# Reshaping an antibody Fv against a bacterial GIY-YIG domain protein

The target, a bacterial GIY-YIG domain-containing protein: MTCFVYVLGSAGKARYLTYVGWTLDVERRLAQHNNGSGARSTRGRNWILLHVEQYATRQEAMSREWHLKRDRAFRKSLVRRATAAANISAPHSGTDC

The starting Fv: VH: EVKLLESGPGLVQPSQTLSLTCTVSGFSSKNNDDSWVRQPPGKGLEWIAAIYSTGFIYYNSALKSRLSINRDTSKSQVFLKMNSLQTEDTAIYFCTRHSMILDEDYWGPGTMVTVSS VL: DIQMTQSPPSLSASLGDKVTITCQASQDIYNFLAWYQQKPGKAPRQLIRYASKLVLGTPSRFSGSGSGRDFSFSISNVASEDIASYYCLQDLVIQTFGAGTKLEIK

The two are predicted to dock like this:
Amino acid sequence: MTCFVYVLGSAGKARYLTYVGWTLDVERRLAQHNNGSGARSTRGRNWILLHVEQYATRQEAMSREWHLKRDRAFRKSLVRRATAAANISAPHSGTDC
Amino acid sequence: EVKLLESGPGLVQPSQTLSLTCTVSGFSSKNNDDSWVRQPPGKGLEWIAAIYSTGFIYYNSALKSRLSINRDTSKSQVFLKMNSLQTEDTAIYFCTRHSMILDEDYWGPGTMVTVSS
Amino acid sequence: DIQMTQSPPSLSASLGDKVTITCQASQDIYNFLAWYQQKPGKAPRQLIRYASKLVLGTPSRFSGSGSGRDFSFSISNVASEDIASYYCLQDLVIQTFGAGTKLEIK
């Protein structure tokens, strides 16, 4: 059974927010956060995945989630990556084949 | 089982346009970042282009005037075009996918492209 | 583009040795660095992400460290199956590979 630890990001008017969680199903959990059924703190915002880590056991995932919730420097680096990407992306043509 | 498979022309002449297709099978989730990487014979890996799940597109700055990357998610295909081919473009071309949902990295076996008159 | 300076270009080691490969980035890439193994005739395989996180299935004798601009990759207890070329990859906003390190076993 594969477990996942994830970090979400949400750009806001004043500040970029992050959320840390763990799950067995990242896609379902992301959808729950975005439709307001995820967590109280995530309601009312649009969330994107910033980071996902795969673990073989629930215990490893829960331990990493605990650490990530307390690792502001790492979460800040994820936000910087997301911001840097937006600044240097090539012009999008809007054409996907 | 997830598989990536590159297809291309094999042998092309200088000044022609390269068109490569990467077909992804056994995989249907969203939130995928797709890239092309090449490796000249006996040389190292060179990243050339990416199209991210966000829609952002990036090119290797040395090649970008000759490159175009596109993706058709309905067919699970990623495309690369490179115009004005030169002999230095001879390489194995790999497609690669990173699934954010699964935190997994996938590579095709590569396809050899030889640019020679 | 961000430049990655990888050294050494080749290494020769005995079975059981510890070897270390380094990469230096031309600018701060935080911890957005991966290490890849490529065996002859094969596609590359990711071993390490985010400078130090082992990809699931990577043997524990592989390790990575560093942040900012300076990064190291080590193999402890080198085994014959470790004969390969190794590449760092920065993954901050685009991707840039280091030039690679060929590992040979004596």

The site combines strand residues (F4, L49, H51 to Q54) with helical ones (V26, E27 and the stretch from F74 to S89). Initially, CDR-H3 lies against the strands and V26, while CDR-L1 and CDR-L3 meet the helical face around R81. Binder residues are marked VH or VL, unmarked residues belong to the target, and numbering is sequential along each chain.

All structures and binding effects here are computed, not measured. Each step makes swaps in the template, the best design so far, and is compared with it.

## 1. What does VL Y30H + VL F32E + VL L92D + VL V93I do?

It is predicted to impair binding severely, and no reliable pose emerges. The original side chains cover the helical face from S77 to I88. Acids might seem suited to R80 and R81, but probably cannot replace that nonpolar packing.

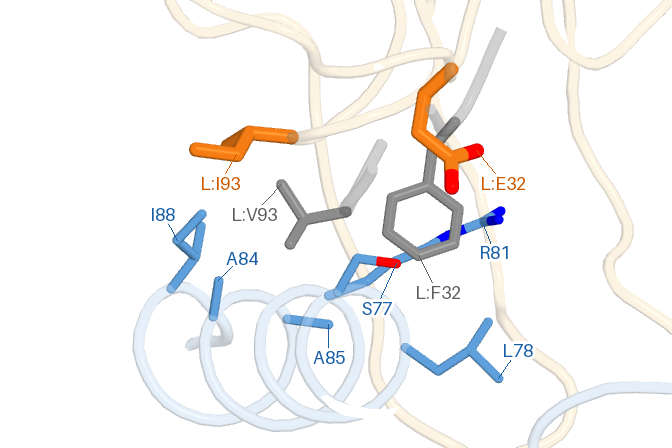
VL F32E and VL V93I near S77, R81 and I88, with old side chains gray, new ones orange and target residues blue. Dashes in these pictures mark polar contacts in a single prediction; the description keeps to bonds found in a majority of the models.

## 2. How does VH I57K + VH Y58F + VL R49S + VL K53N fare?

Predicted binding is greatly impaired. In the template, VH I57 forms a backbone-to-backbone hydrogen bond with A90, VL K53 rests on E53 and Y55, and the other two only graze the target. The variant cannot be placed confidently, so the cause is unclear.

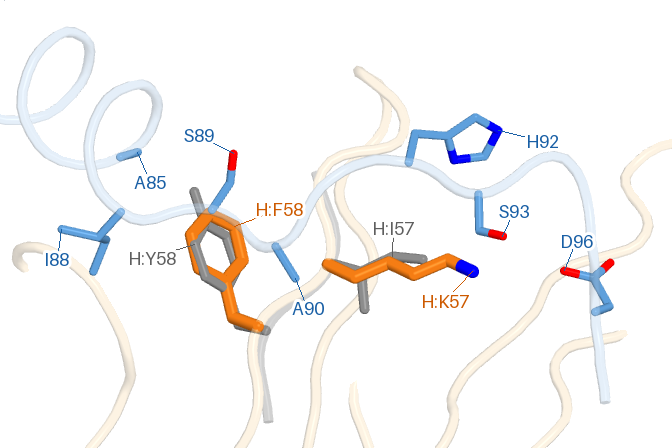
VH Y58F and VH I57K beside I88, S89 and A90.

## 3. What comes of VH I57V + VH Y58L + VH I101R + VL R49E?

This set is also predicted to impair binding badly, with no dependable pose. VH I101 lies against V26 and E27. Arginine could pair with the glutamate but may suit the valine poorly, and any of the other swaps could contribute.

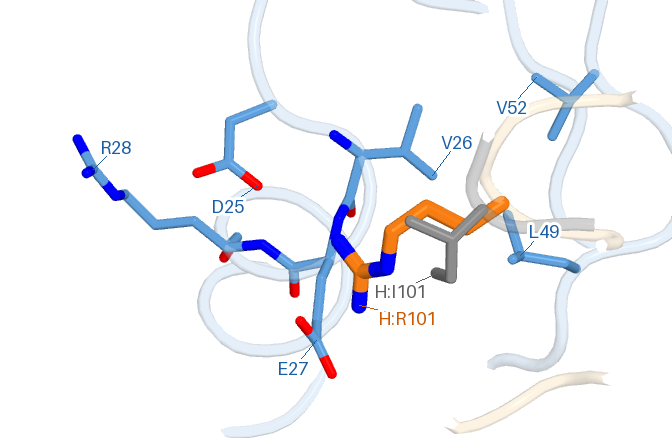
VH I101R laid onto the template's pose, near V26 and E27.

## 4. What about VH F56Y + VH D103V + VL F32W + VL R49G?

These swaps are predicted to impair binding. VL W32 keeps the packing on S77, L78 and R81 and adds a hydrogen bond to the S77 backbone. However, VH Y56 leaves A85, VL G49 has no steady contact, and both VH V103 and VH E104 lack the earlier hydrogen bonds to Q54. Weaker anchoring on that strand may outweigh the gains.

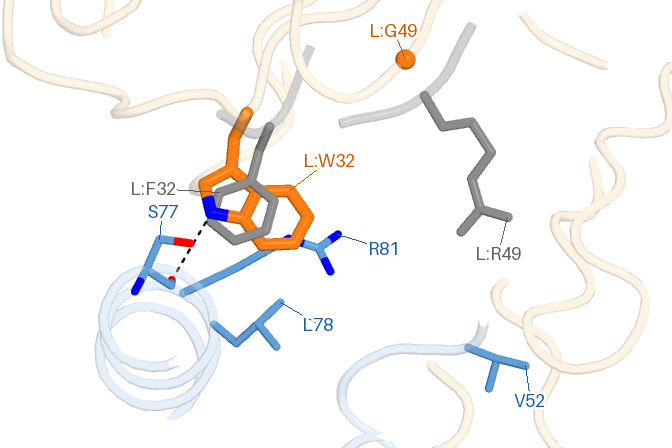
VL F32W and VL R49G with V52, S77, L78 and R81.

## 5. What happens with VH D103P + VL F32Y?

The pair is predicted to impair binding sharply, and the pose becomes uncertain. Proline cannot reproduce the hydrogen bond from the VH D103 side chain to the Q54 backbone, and may distort CDR-H3. Tyrosine retains the ring that meets L78 and R81, but this step cannot separate the two effects.

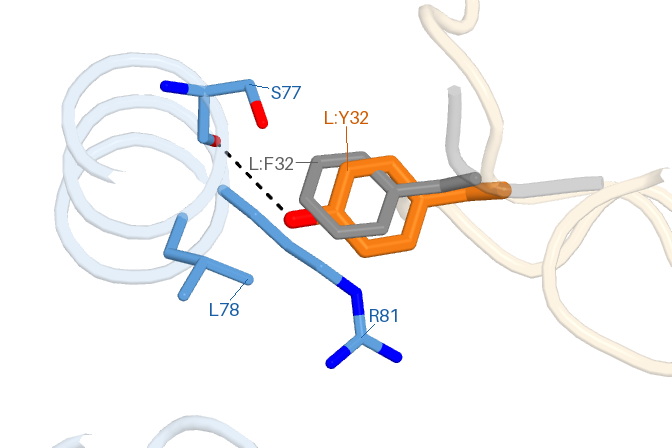
VL F32Y beside S77, L78 and R81.

## 6. How about VH G55S + VH I57F + VH D103L + VL Y50A?

Binding is predicted to be heavily impaired, with no trustworthy pose. The swaps remove side chains that hydrogen-bond to the strands, VH D103 at Q54 and VL Y50 at H51. That is a plausible cause, though CDR-H2 also changes near A90.

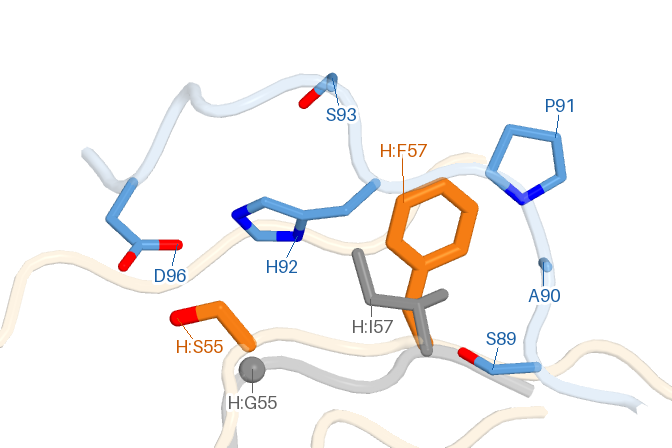
VH I57F and VH G55S laid onto the template's pose, near S89, A90 and P91.

## 7. Where does VH Y58N + VL K53E lead?

It leads to a large predicted impairment and an unresolved pose. VL E53 would put an acid beside the target's E53, which may repel it. VH N58 meanwhile gives up a ring at the edge of the site, near A90.

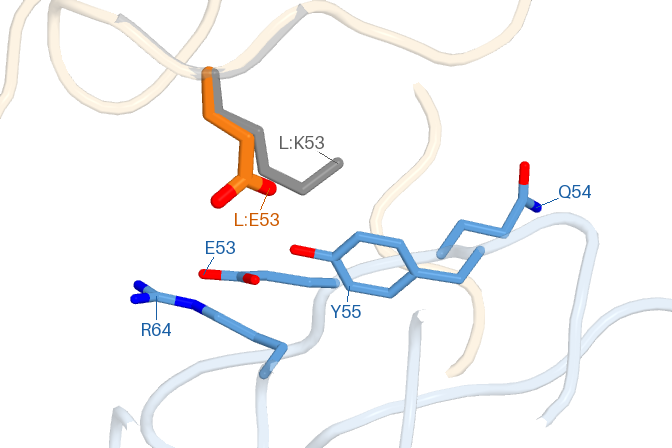
VL K53E laid onto the template's pose, near target E53, Y55 and R64.

## 8. What does VL K53N do alone?

Predicted binding is essentially unchanged, so the template stays. Asparagine trades packing on target E53 and Y55 for a hydrogen bond to E53. A positive charge appears unnecessary here, and this swap alone does not account for step 2.

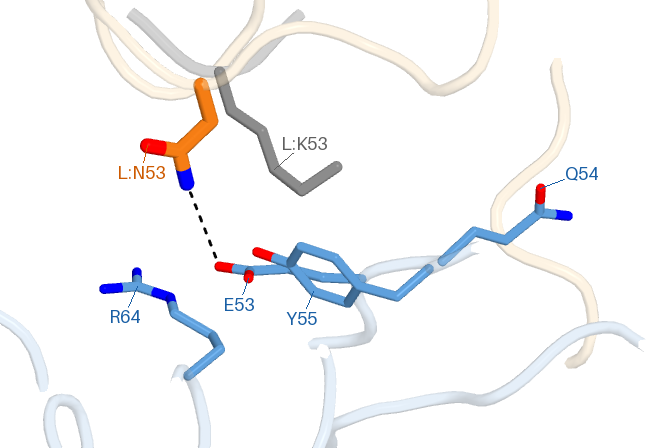
VL K53N beside target E53 and Y55.

## 9. What does VL F32Y do alone?

It is predicted to improve binding and enters the template. The ring still sits against S77, L78 and R81, and tyrosine adds hydrogen bonds to S77 and the backbone of S77 and L78. The hydroxyl probably supplies a polar anchor at no cost to packing. This points to VH D103P as the problem in step 5.

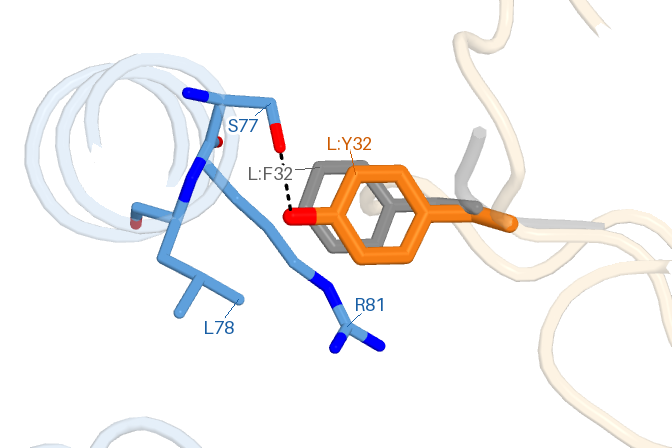
VL F32Y with S77, L78 and R81.

## 10. What follows from VH I101L + VH D103N + VL N31I + VL L92F?

The set is predicted to improve binding, and all four swaps carry forward. VH L101 stays on V26 and E27, VH N103 hydrogen-bonds to the backbone of V52 instead of Q54, and VH L102 now reaches F4. VL I31 offers F74 a nonpolar partner, and VL F92 spreads across R80 and R81, though its backbone hydrogen bond to R81 goes. Better nonpolar coverage may explain the gain, but no swap is isolated.

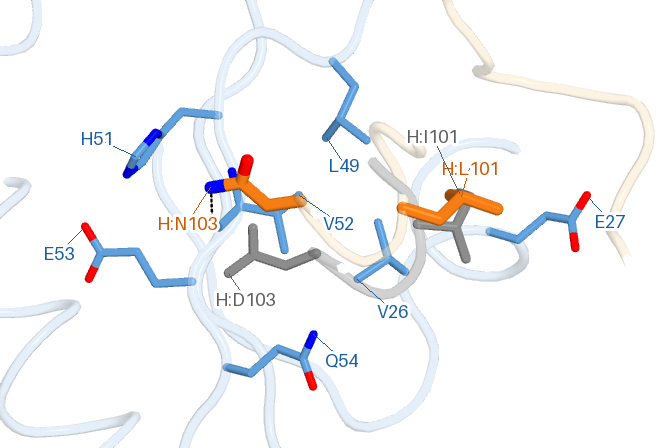
VH I101L and VH D103N near V26, E27, V52 and Q54.

## 11. How does VH N31L + VH L102T + VL F92I + VL V93I compare?

It is predicted to impair binding substantially. The pose shifts: VH L31 gains V26, E27 and L49, and VL I93 moves from A84 to A85. VH T102 loses F4 and the hydrogen bond to Q54, while VL I92 hydrogen-bonds to R81 but no longer covers the arginines. These smaller side chains may seat the loops less well.

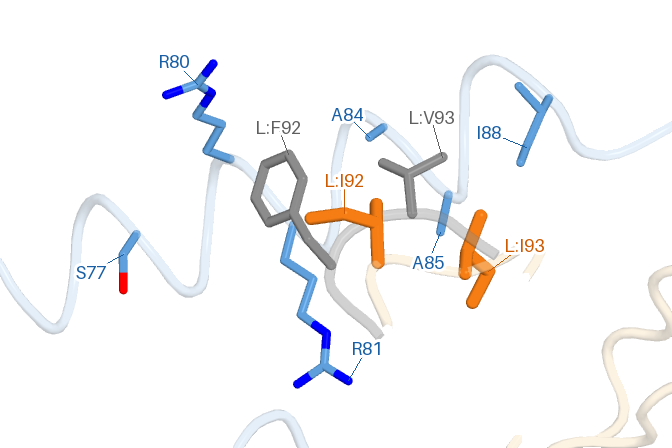
VL F92I and VL V93I near R80, R81, A84 and I88.

## 12. What is the effect of VH F56R + VH L101I + VH N103D + VL Y32F?

Predicted binding holds about level, and the template is kept. VH R56 still meets A86 and S89, and VH I101 adds F4. VH D103 only brushes the strand, and VL F32 loses the tyrosine's hydrogen bonds. A new hydrogen bond from VH K30 to E27 may compensate, but the contacts do not fully explain the tie.

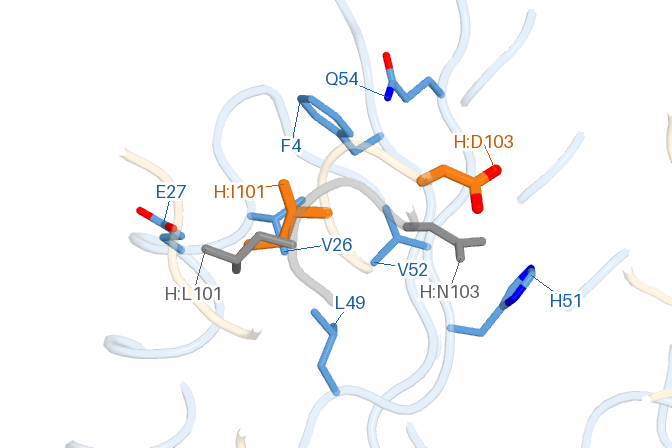
VH L101I and VH N103D with F4, V26, V52 and Q54.

## 13. What does VH I57K + VH M100L change?

The pair is predicted to improve binding and joins the template. VH K57 loses the isoleucine's light touch on S89 and A90. VH L100 only skims L49 and V52, whereas methionine rested on L49 and L50. Hydrogen bonds from VL to R80 and R81 also disappear, so the contacts do not explain this gain.

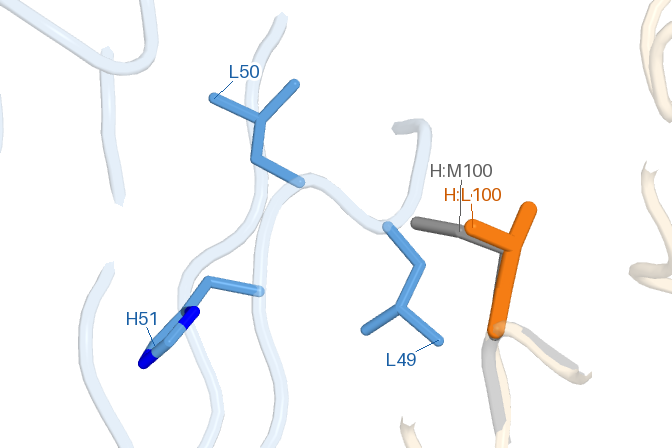
VH M100L beside L49, L50 and H51.

## 14. What results from VH L100D + VH L101F + VH L102M + VL Y30F?

The prediction is strongly impaired binding, without a credible pose. Aspartate brings charge near L49 and V52, while the leucines fitted against V26 and F4 change shape. VL F30 also drops a hydroxyl near S77 and R80. Disruption of the nonpolar CDR-H3 tip is one likely reason.

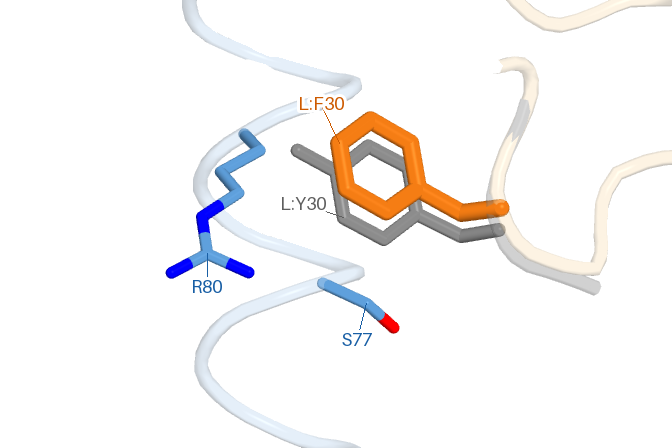
VL Y30F laid onto the template's pose, beside S77 and R80.

## 15. Does VH F56L + VL I94L make a difference?

Predicted binding barely moves, and neither swap is kept. VH L56 and VH Y58 lose contact with S89, while VL L94 newly reaches I88. These peripheral changes may cancel out.

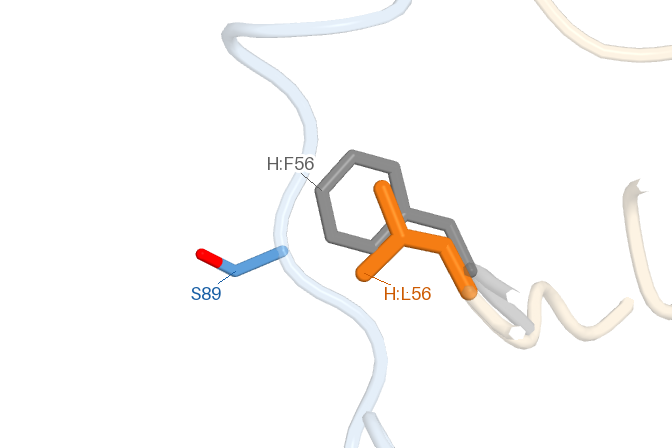
VH F56L near S89.

## 16. What about VH L101I + VH L102R + VL Y32D + VL V93E?

They are predicted to impair binding drastically, leaving no well-defined pose. Charged groups replace the side chains lying on F4, on L78 and R81, and on A84 and I88. Burying charge against these largely nonpolar surfaces is probably costly.

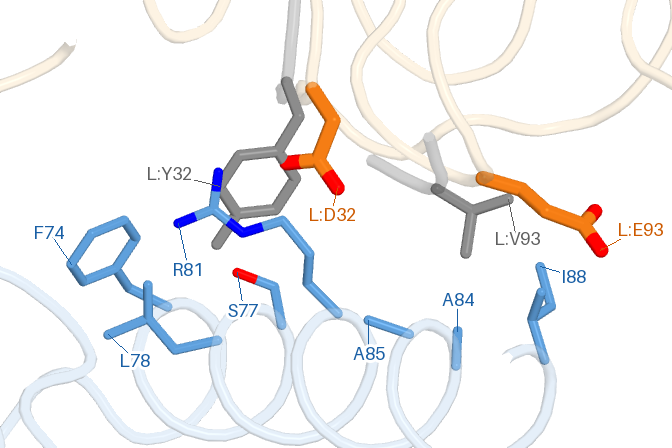
VL Y32D and VL V93E laid onto the template's pose, near L78, R81, A84 and I88.

## What this target wants from a binder

The best design comes from step 13 and is predicted to bind far better than the start, with a confidently modelled interface. It carries VH I57K + VH M100L + VH I101L + VH D103N + VL N31I + VL F32Y + VL L92F.

Its sequence: VH: EVKLLESGPGLVQPSQTLSLTCTVSGFSSKNNDDSWVRQPPGKGLEWIAAIYSTGFKYYNSALKSRLSINRDTSKSQVFLKMNSLQTEDTAIYFCTRHSLLLNEDYWGPGTMVTVSS VL: DIQMTQSPPSLSASLGDKVTITCQASQDIYIYLAWYQQKPGKAPRQLIRYASKLVLGTPSRFSGSGSGRDFSFSISNVASEDIASYYCLQDFVIQTFGAGTKLEIK

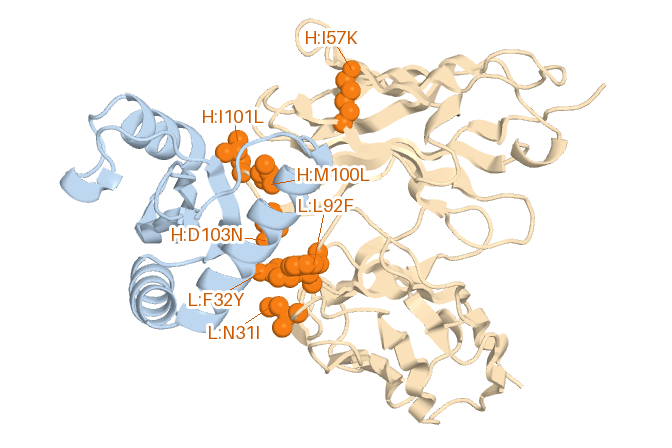
The whole final complex, with the target pale blue, the binder pale orange and side chains that differ from the start as orange spheres.

On the helical face, the predictions favor rings and nonpolar side chains. Tyrosine at VL 32, combining packing with hydrogen bonds at S77 and L78, is the only gain shown in isolation. Around it, VL Y30 and VL F92 cover R80 and R81, VL I31 meets F74, and VL V93 fits A84 and I88. VL D91 supplies a salt bridge to R81, and VH Y58 covers A85 to S89.

Toward the strands, they favor aliphatic side chains at VH 101 and 102, against V26 and F4. Hydrogen-bonding groups belong alongside: asparagine or aspartate at VH 103 for the strand backbone, VH E104 for Q54 and VL Y50 for H51. VH 56 and VL 53 appear more tolerant.

The predictions disfavor proline at VH 103. More tentatively, because these swaps came in groups, they argue against nonpolar residues there, charges at VH 100 to 102, acids at VL 32, 53, 92 or 93, and replacing VH Y58 or VL R49.